# Substitutions in a nanobody designed against a Thermoanaerobacterium protein

Target, a peptidoglycan binding-like domain-containing protein from Thermoanaerobacterium (possibly a single domain of it): MTYPFTRTLTEGNTRQDVYRLQYALNAVGRYYLISSCHCKADGILGPETKNALMSFQAWDNITVDGIFGNISSDHLVKRYNAGPVAVWGEKPLDQVFQS

Starting binder, a 126-residue nanobody (VHH): EVQLVESGGGLVQPGGSLRLSCAASGRTISSLIMAWYRQAPGKGRELVAGINTDGEIEYADSVKGRFTISRDNAKNTLYLQMNSLRPEDTAVYYCAAIELSPGGGRGPYPKDKNYWGQGTLVTVSS

Here is the predicted structure of the unmutated complex.
């Protein structure tokens, strides 16, 4: 699998990698039943997406700062592959694009 | 090793009720993410209802207000109360559990285990 994230993401960021983050947060949040881990997948890292990211960070015991850096991305990618991909048959995250 | 055994499926008329049970062994169900999935003929499995380790509950929109998930920790059993049943609820219902690996923030990456029961058939037909 090609690694789906190449930069740190914070509030205010936009683009395909923000959409990918949102898609993964929604899939992981639904699969693991993570409270408040849902957001509009619109490619805009606003307050709703930041809240969903912080909920995931708290749930997976990483720093709750709303900053999607290397540690958060490694945790999210592994959860996405372990649940949504492996059990639900979701597409690999590096193949997720906003159409 | 977690084992899950469903029961309580059957044939019921539209508007009727059924209660599904899922007896778990190997781990206490309060330490697991527990869920009911269903699979209609020719379709994929879909989440119906789930309860996380903190006791927080989620429902699929199609069953909200009609179905109730619950657990009895003393009997180590998960339940799904299904009321106001409709023909589109006809499916094989599966109990599922996620055993999260031990560890936290700076530990090794989690290696979750997923468990499924054998399924119990619910048919809603006049």

The target site centres on helical Tyr31 and Tyr32 and the adjoining loop from Leu33 to Ser36. Other helical residues, including Trp59, Lys78, Arg79, Ala82, Gly83, Ala86, Val87 and Trp88, complete a surface of aromatic, aliphatic and basic groups. The binder meets it with its three complementarity-determining loops (CDR1 to CDR3) and part of its framework. Numbering is sequential along each chain and follows no antibody scheme.

All structures and outcomes are computed predictions, untested by experiment. Each variant is built on the running best, initially the starting binder, and compared with it.

## 1. Isoleucine 98 to asparagine, leucine 100 to tryptophan

In the binder's CDR3, Ile98 rests against target Tyr31 and Tyr32, and Leu100 against target Tyr32 and Trp59. Swap in asparagine and tryptophan, and the predicted binding ends up far weaker. The variant cannot be placed reliably on the target. Added polarity at 98 or added bulk at 100 may disrupt packing against the aromatic rings, but the two effects cannot be separated.

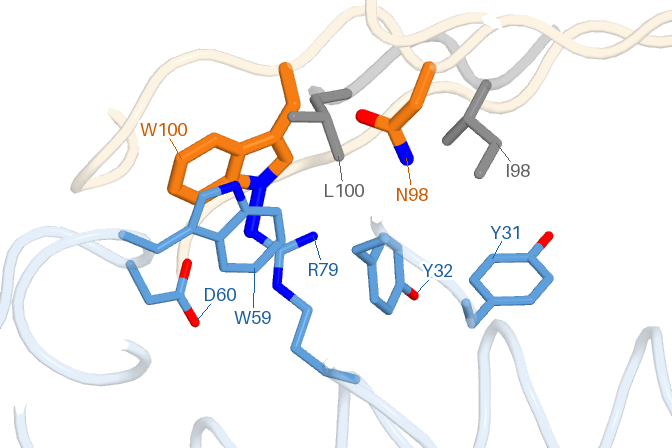
Isoleucine 98 to asparagine and leucine 100 to tryptophan, with old side chains gray, new ones orange, and target Tyr31, Tyr32 and Trp59 blue. Throughout, dashed lines are the polar contacts of just the one model drawn; the discussion ignores those that don't recur across predictions.

## 2. Asparagine 52 to histidine

Asn52 in CDR2 forms a hydrogen bond to the backbone of target Leu33. The binder with histidine here is predicted to be much weaker than the running best. No dependable binding geometry emerges. The ring may be unable to reproduce the small amide's bond to the backbone.

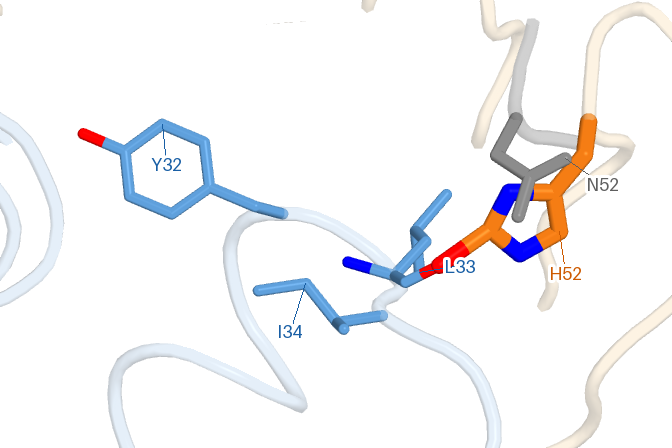
Asparagine 52 to histidine, beside target Tyr32, Leu33 and Ile34.

## 3. Isoleucine 33 to glutamine

The binder's Ile33, in CDR1, lies against target Tyr32 and Leu33. Glutamine at this position is assessed as probably giving a far worse binder. Its placement is uncertain, but a polar amide is plausibly a poor substitute for a branched hydrocarbon between these largely nonpolar neighbours.

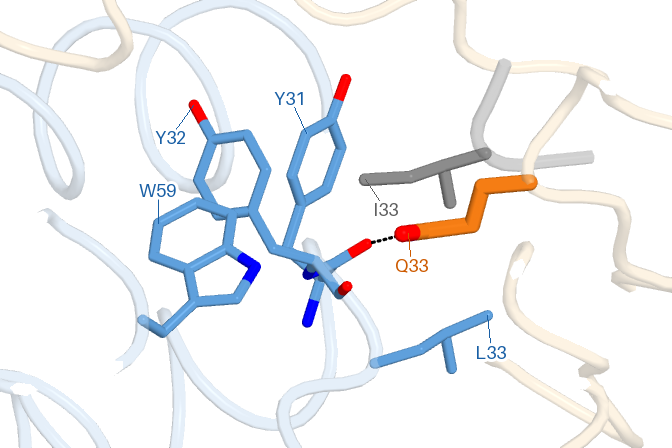
Binder isoleucine 33 to glutamine, with target Tyr31, Tyr32, Leu33 and Trp59.

## 4. Isoleucine 98 to tyrosine

Binder Ile98, which touches target Tyr31 and Tyr32, now changes alone. Following its substitution by tyrosine, the target is expected to be bound far worse than by the running best. The complex is too uncertain to assign contacts. The space beside the target tyrosines may suit an aliphatic side chain better than a large, rigid ring.

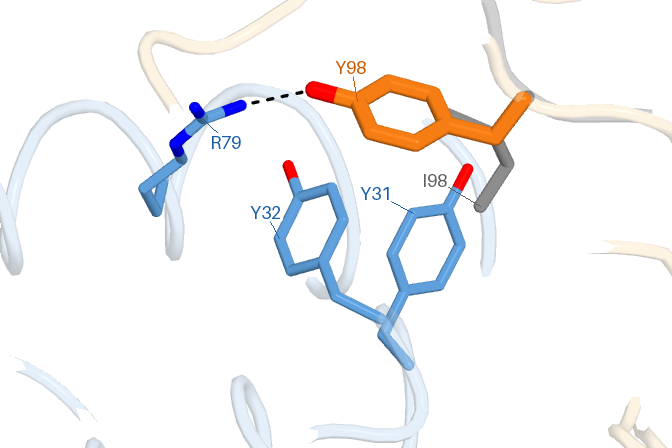
Isoleucine 98 to tyrosine, near target Tyr31, Tyr32 and Arg79.

## 5. Glutamate 58 to asparagine, asparagine 114 to histidine

Glu58 in CDR2 leans on target Leu33, while Asn114 in CDR3 hydrogen-bonds to target Tyr31. Swap in asparagine and histidine, respectively, and the binder comes out weaker in the prediction. With no trustworthy arrangement of the chains, contacts cannot explain the loss or assign it to either substitution.

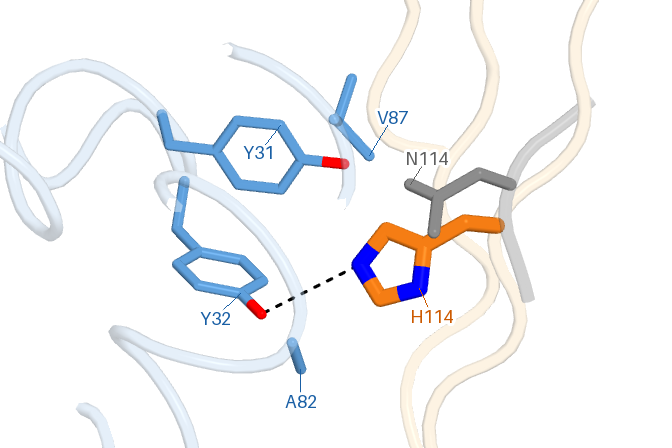
Asparagine 114 to histidine, with target Tyr31, Tyr32, Ala82 and Val87.

## 6. Glutamate 56 to glycine, isoleucine 98 to methionine, leucine 100 to isoleucine

Glu56 in CDR2 only grazes target Ser35, while binder Ile98 and Leu100 together cover target Tyr31, Tyr32 and Trp59. The binder with all three substitutions is computed to be weaker than the running best.

Met98 and Ile100 keep the same aromatic partners, but Gly56 makes no consistent contact. The binder shifts, gaining a hydrogen bond from its Ser101 backbone to target Arg79 and losing the contact between framework Leu47 and target Arg30. Keeping the same partners may not preserve the fit, and glycine may also loosen CDR2.

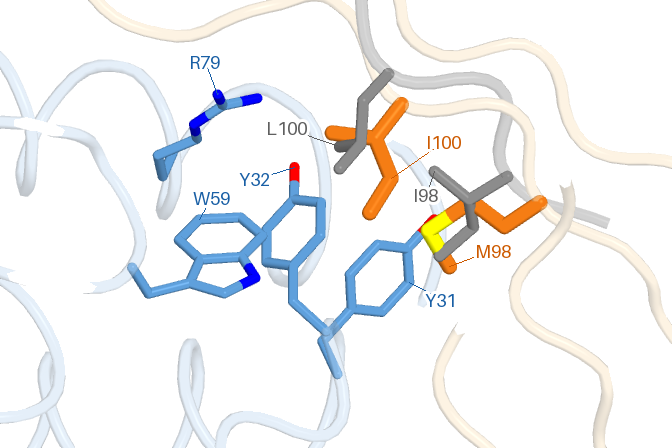
Isoleucine 98 to methionine and leucine 100 to isoleucine, with target Tyr31, Tyr32, Trp59 and Arg79.

## 7. Glutamate 58 to methionine

Binder Glu58 holds a charged side chain against target Leu33. Methionine here is assessed as probably giving a better binder, and the variant becomes the running best. Met58 retains target Leu33 and extends to Ile34 and Ser35. A flexible, nonpolar chain likely suits this hydrophobic stretch of loop better than a carboxylate, which is costly to remove from water.

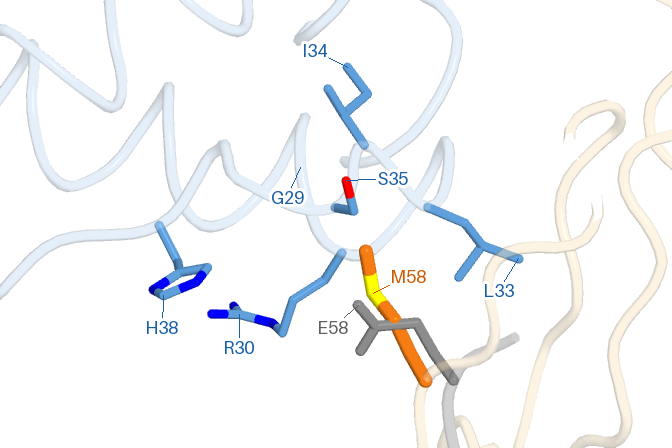
Glutamate 58 to methionine, alongside target Leu33, Ile34 and Ser35.

## 8. Tyrosine 109 to proline

Tyr109 in CDR3 rests on target Lys78. Following the change to proline, the target is predicted to be bound less well than by the running best. Pro109 finds no lasting partner, and binder Met58 loses target Ser35. The cost may come from removing the ring's contact with the lysine, or from proline constraining the loop.

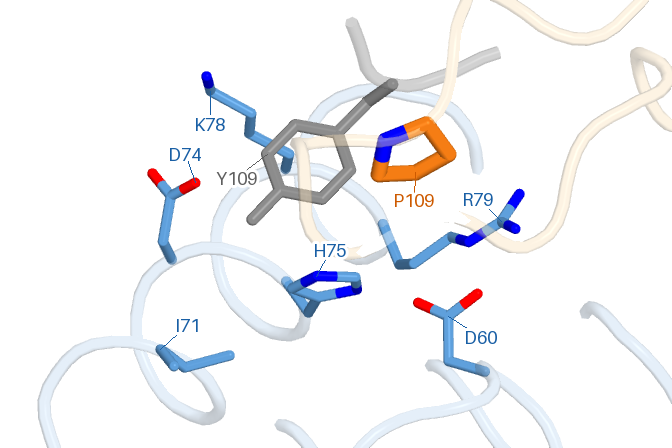
Tyrosine 109 to proline, near target His75, Lys78 and Arg79.

## 9. Isoleucine 51 to leucine, isoleucine 98 to proline, glycine 104 to alanine

In the running best, Ile51 of CDR2 brushes target Leu33, binder Ile98 contacts target Tyr31, and Gly104 of CDR3 has no stable partner. Swap in the three new residues, and the modelled binder ends up far weaker. It adopts no reliable position. Proline may distort the base of CDR3, although its effect is not isolated.

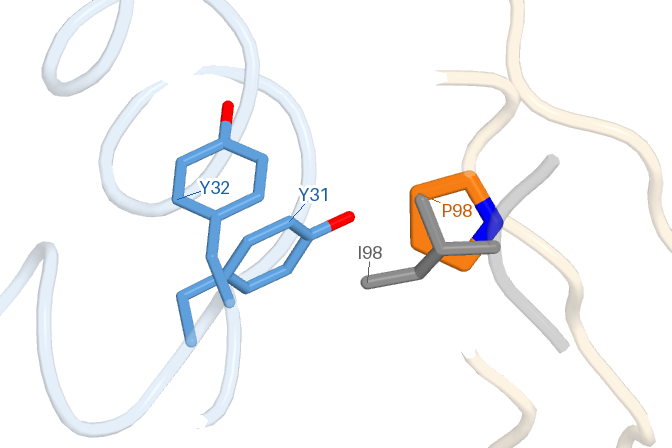
Isoleucine 98 to proline, beside target Tyr31 and Tyr32.

## 10. Glutamate 56 to tyrosine, isoleucine 98 to phenylalanine, tyrosine 109 to asparagine

Binder Glu56 now touches and hydrogen-bonds to target Ser35, while binder Ile98 and Tyr109 meet target Tyr31 and Lys78, respectively. The binder with these substitutions is predicted to be much weaker than the running best. Its contacts cannot be established. The result is consistent with a ring fitting poorly at 98, though either other change could contribute.

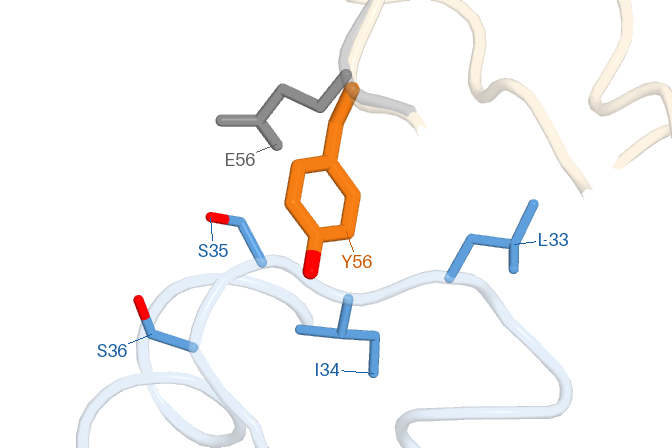
Glutamate 56 to tyrosine, with target Leu33, Ile34, Ser35 and Ser36.

## 11. Glutamate 56 to threonine

Here binder Glu56, the hydrogen-bond partner of target Ser35, changes alone. The assessment for threonine is that it probably makes a worse binder. Thr56 still touches the serine but forms no hydrogen bond, and binder Met58 loses contact with it. A new bond from binder Asn52 to the target Tyr32 backbone does not compensate. Threonine is probably too short to replace glutamate's interaction.

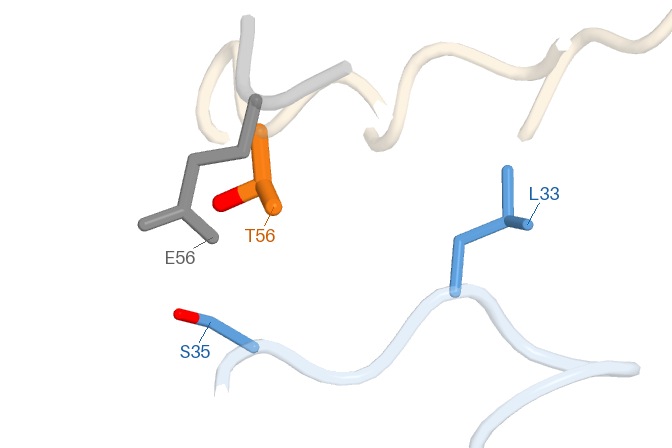
Glutamate 56 to threonine, near target Leu33 and Ser35.

## 12. Isoleucine 33 to tyrosine, isoleucine 51 to leucine, isoleucine 98 to phenylalanine

Binder Ile33 sits against target Tyr32 and Leu33, binder Ile51 skims that leucine, and binder Ile98 meets target Tyr31. Following these substitutions, the target is expected to be bound far worse than by the running best. No convincing complex forms. Two added rings may overcrowd the centre of the interface, but no single change can be blamed.

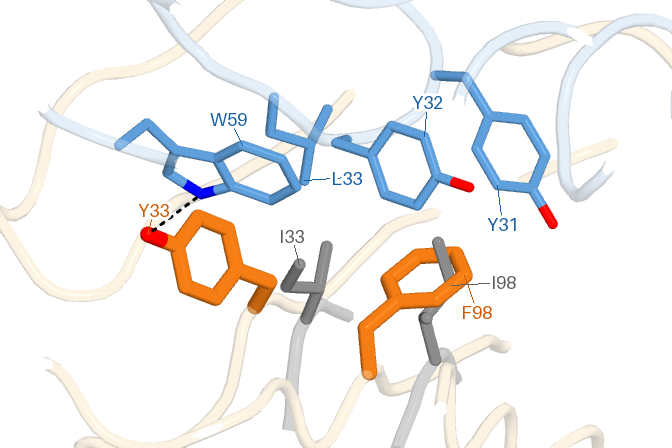
Binder isoleucine 33 to tyrosine and isoleucine 98 to phenylalanine, with target Tyr31, Tyr32, Leu33 and Trp59.

## 13. Methionine 58 to tyrosine, asparagine 114 to glutamate

Binder Met58 spans target Leu33, Ile34 and Ser35, and binder Asn114 hydrogen-bonds to target Tyr31. Swap in tyrosine and glutamate, and the predicted binding ends up stronger, so both pass into the running best.

Tyr58 only skims target Leu33, and Glu114 lies against target Val87. The binder repositions: its Asp54 reaches target Trp59, its Lys111 meets target Ala86, and its Ser101 backbone bonds to target Arg79. Framework Tyr37 loses its packing and hydrogen bond with target Trp88, and binder Pro110 leaves target Arg79. The gain may reflect this overall rearrangement and cannot be credited to either substitution alone.

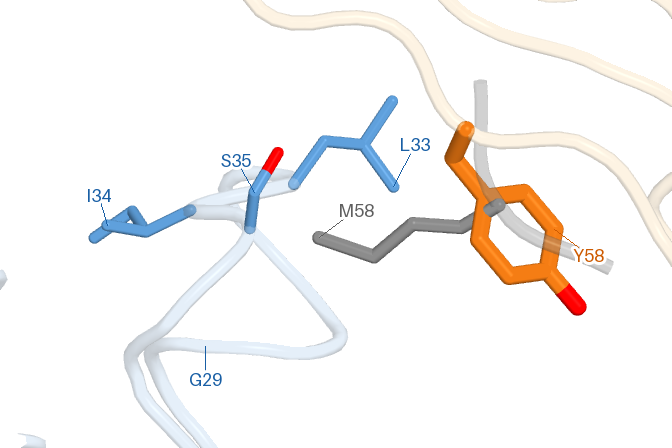
Methionine 58 to tyrosine, with target Gly29, Leu33, Ile34 and Ser35.

## 14. Glycine 50 to asparagine

Gly50 in CDR2 makes only marginal contact with target Leu33. The binder with asparagine here is computed to be far weaker than the running best. Its orientation on the target is unresolved. Glycine may matter for the room it leaves, which a side chain would deny to the target leucine.

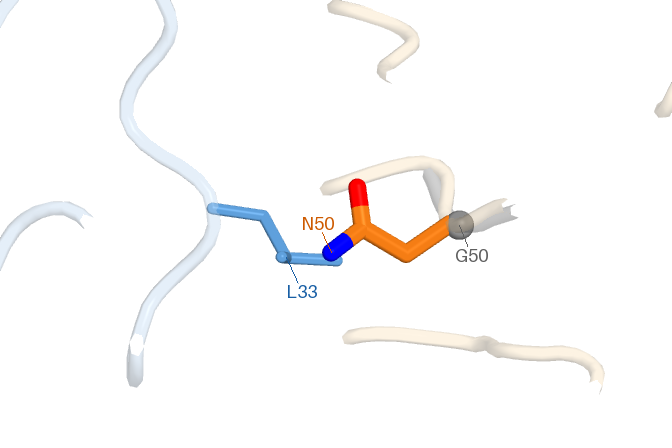
Glycine 50 to asparagine beside target Leu33, with the variant superimposed on the earlier design's pose.

## 15. Asparagine 52 to tyrosine, leucine 100 to isoleucine, glycine 105 to arginine

Binder Asn52 touches target Leu33 and bonds to its backbone. In CDR3, Leu100 contacts target Tyr32 and Trp59, and the Gly105 backbone bonds to target Lys78. This combination is assessed as probably giving a worse binder.

Ile100 and Arg105 preserve their predecessors' contacts, but Tyr52 loses the hydrogen bond and scarcely reaches target Leu33. Binder Asp54 also leaves target Trp59. Together with variant 2, this suggests that the amide at 52 matters, although the other changes may share responsibility.

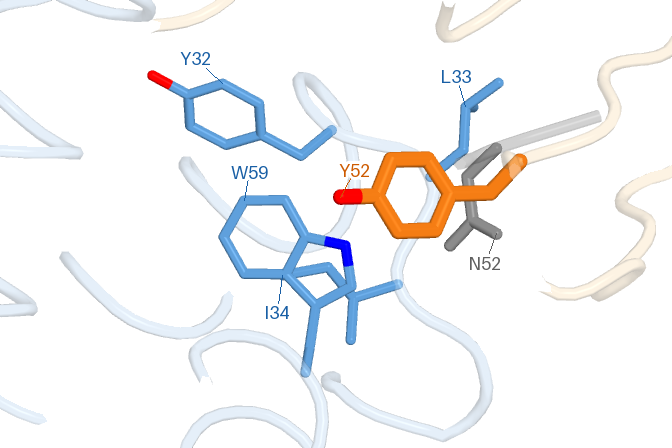
Asparagine 52 to tyrosine, near target Tyr32, Leu33, Ile34 and Trp59.

## 16. Aspartate 54 to glycine, tyrosine 58 to methionine, glycine 103 to glutamine

In CDR2, Asp54 rests on target Trp59 and Tyr58 grazes target Leu33, while Gly103 in CDR3 lightly touches target Arg79. Following these substitutions, the target is predicted to be bound better than by the running best, and all three are kept.

Met58 settles against target Leu33 and Ser35, Gly54 retains only slight contact with target Trp59, and Gln103 has no persistent partner. Binder Leu47 gains target Leu33, and binder Glu114 hydrogen-bonds to target Trp88. The binder's Ser101 bond to target Arg79 and its Tyr109 contact with target Lys78 disappear. Better nonpolar coverage of target Leu33 would agree with variant 7, but the substitutions are not separated here.

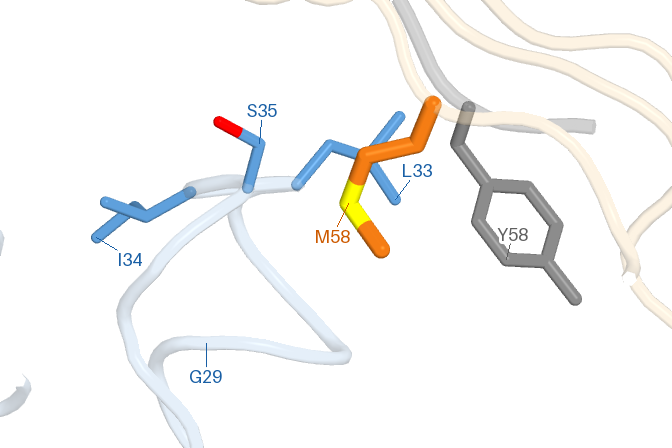
Tyrosine 58 to methionine, with target Gly29, Leu33, Ile34 and Ser35.

## The best design and what the target favors

Variant 16 is the best overall: EVQLVESGGGLVQPGGSLRLSCAASGRTISSLIMAWYRQAPGKGRELVAGINTGGEIMYADSVKGRFTISRDNAKNTLYLQMNSLRPEDTAVYYCAAIELSPQGGRGPYPKDKEYWGQGTLVTVSS

It carries aspartate 54 to glycine, glutamate 58 to methionine, glycine 103 to glutamine and asparagine 114 to glutamate. Its interface is modelled with confidence, and it is predicted to bind far better than the starting design.

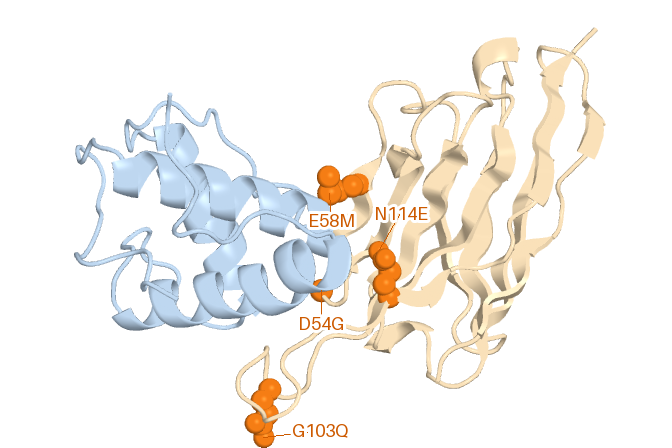
The whole final complex, with the target pale blue, the binder pale orange and side chains that differ from the start as orange spheres.

The predictions favor aliphatic side chains over target Tyr31, Tyr32, Leu33 and Trp59, supplied by binder Ile33, Leu47, Met58, Ile98 and Leu100. Methionine in place of glutamate at 58 is the only gain traced to a single substitution.

Around this core, they favor precisely placed polar groups: binder Asn52 for the target Leu33 backbone, and binder Glu56 for target Ser35. The best design also hydrogen-bonds through Thr53 to target Trp59, through Asp112 to target Tyr31, Tyr32 and Ala82, and through Glu114 to target Trp88, although no variant tests these bonds individually.

Single substitutions in the binder argue most strongly against glutamine at 33, asparagine in place of Gly50, histidine at 52 and tyrosine at 98, and also against threonine at 56 and proline at 109. Every variant that replaces Ile98 fares worse. Overall, the predictions favor preserving the compact aliphatic centre, leaving room at position 50 and extending nonpolar contact along the target's Leu33 loop.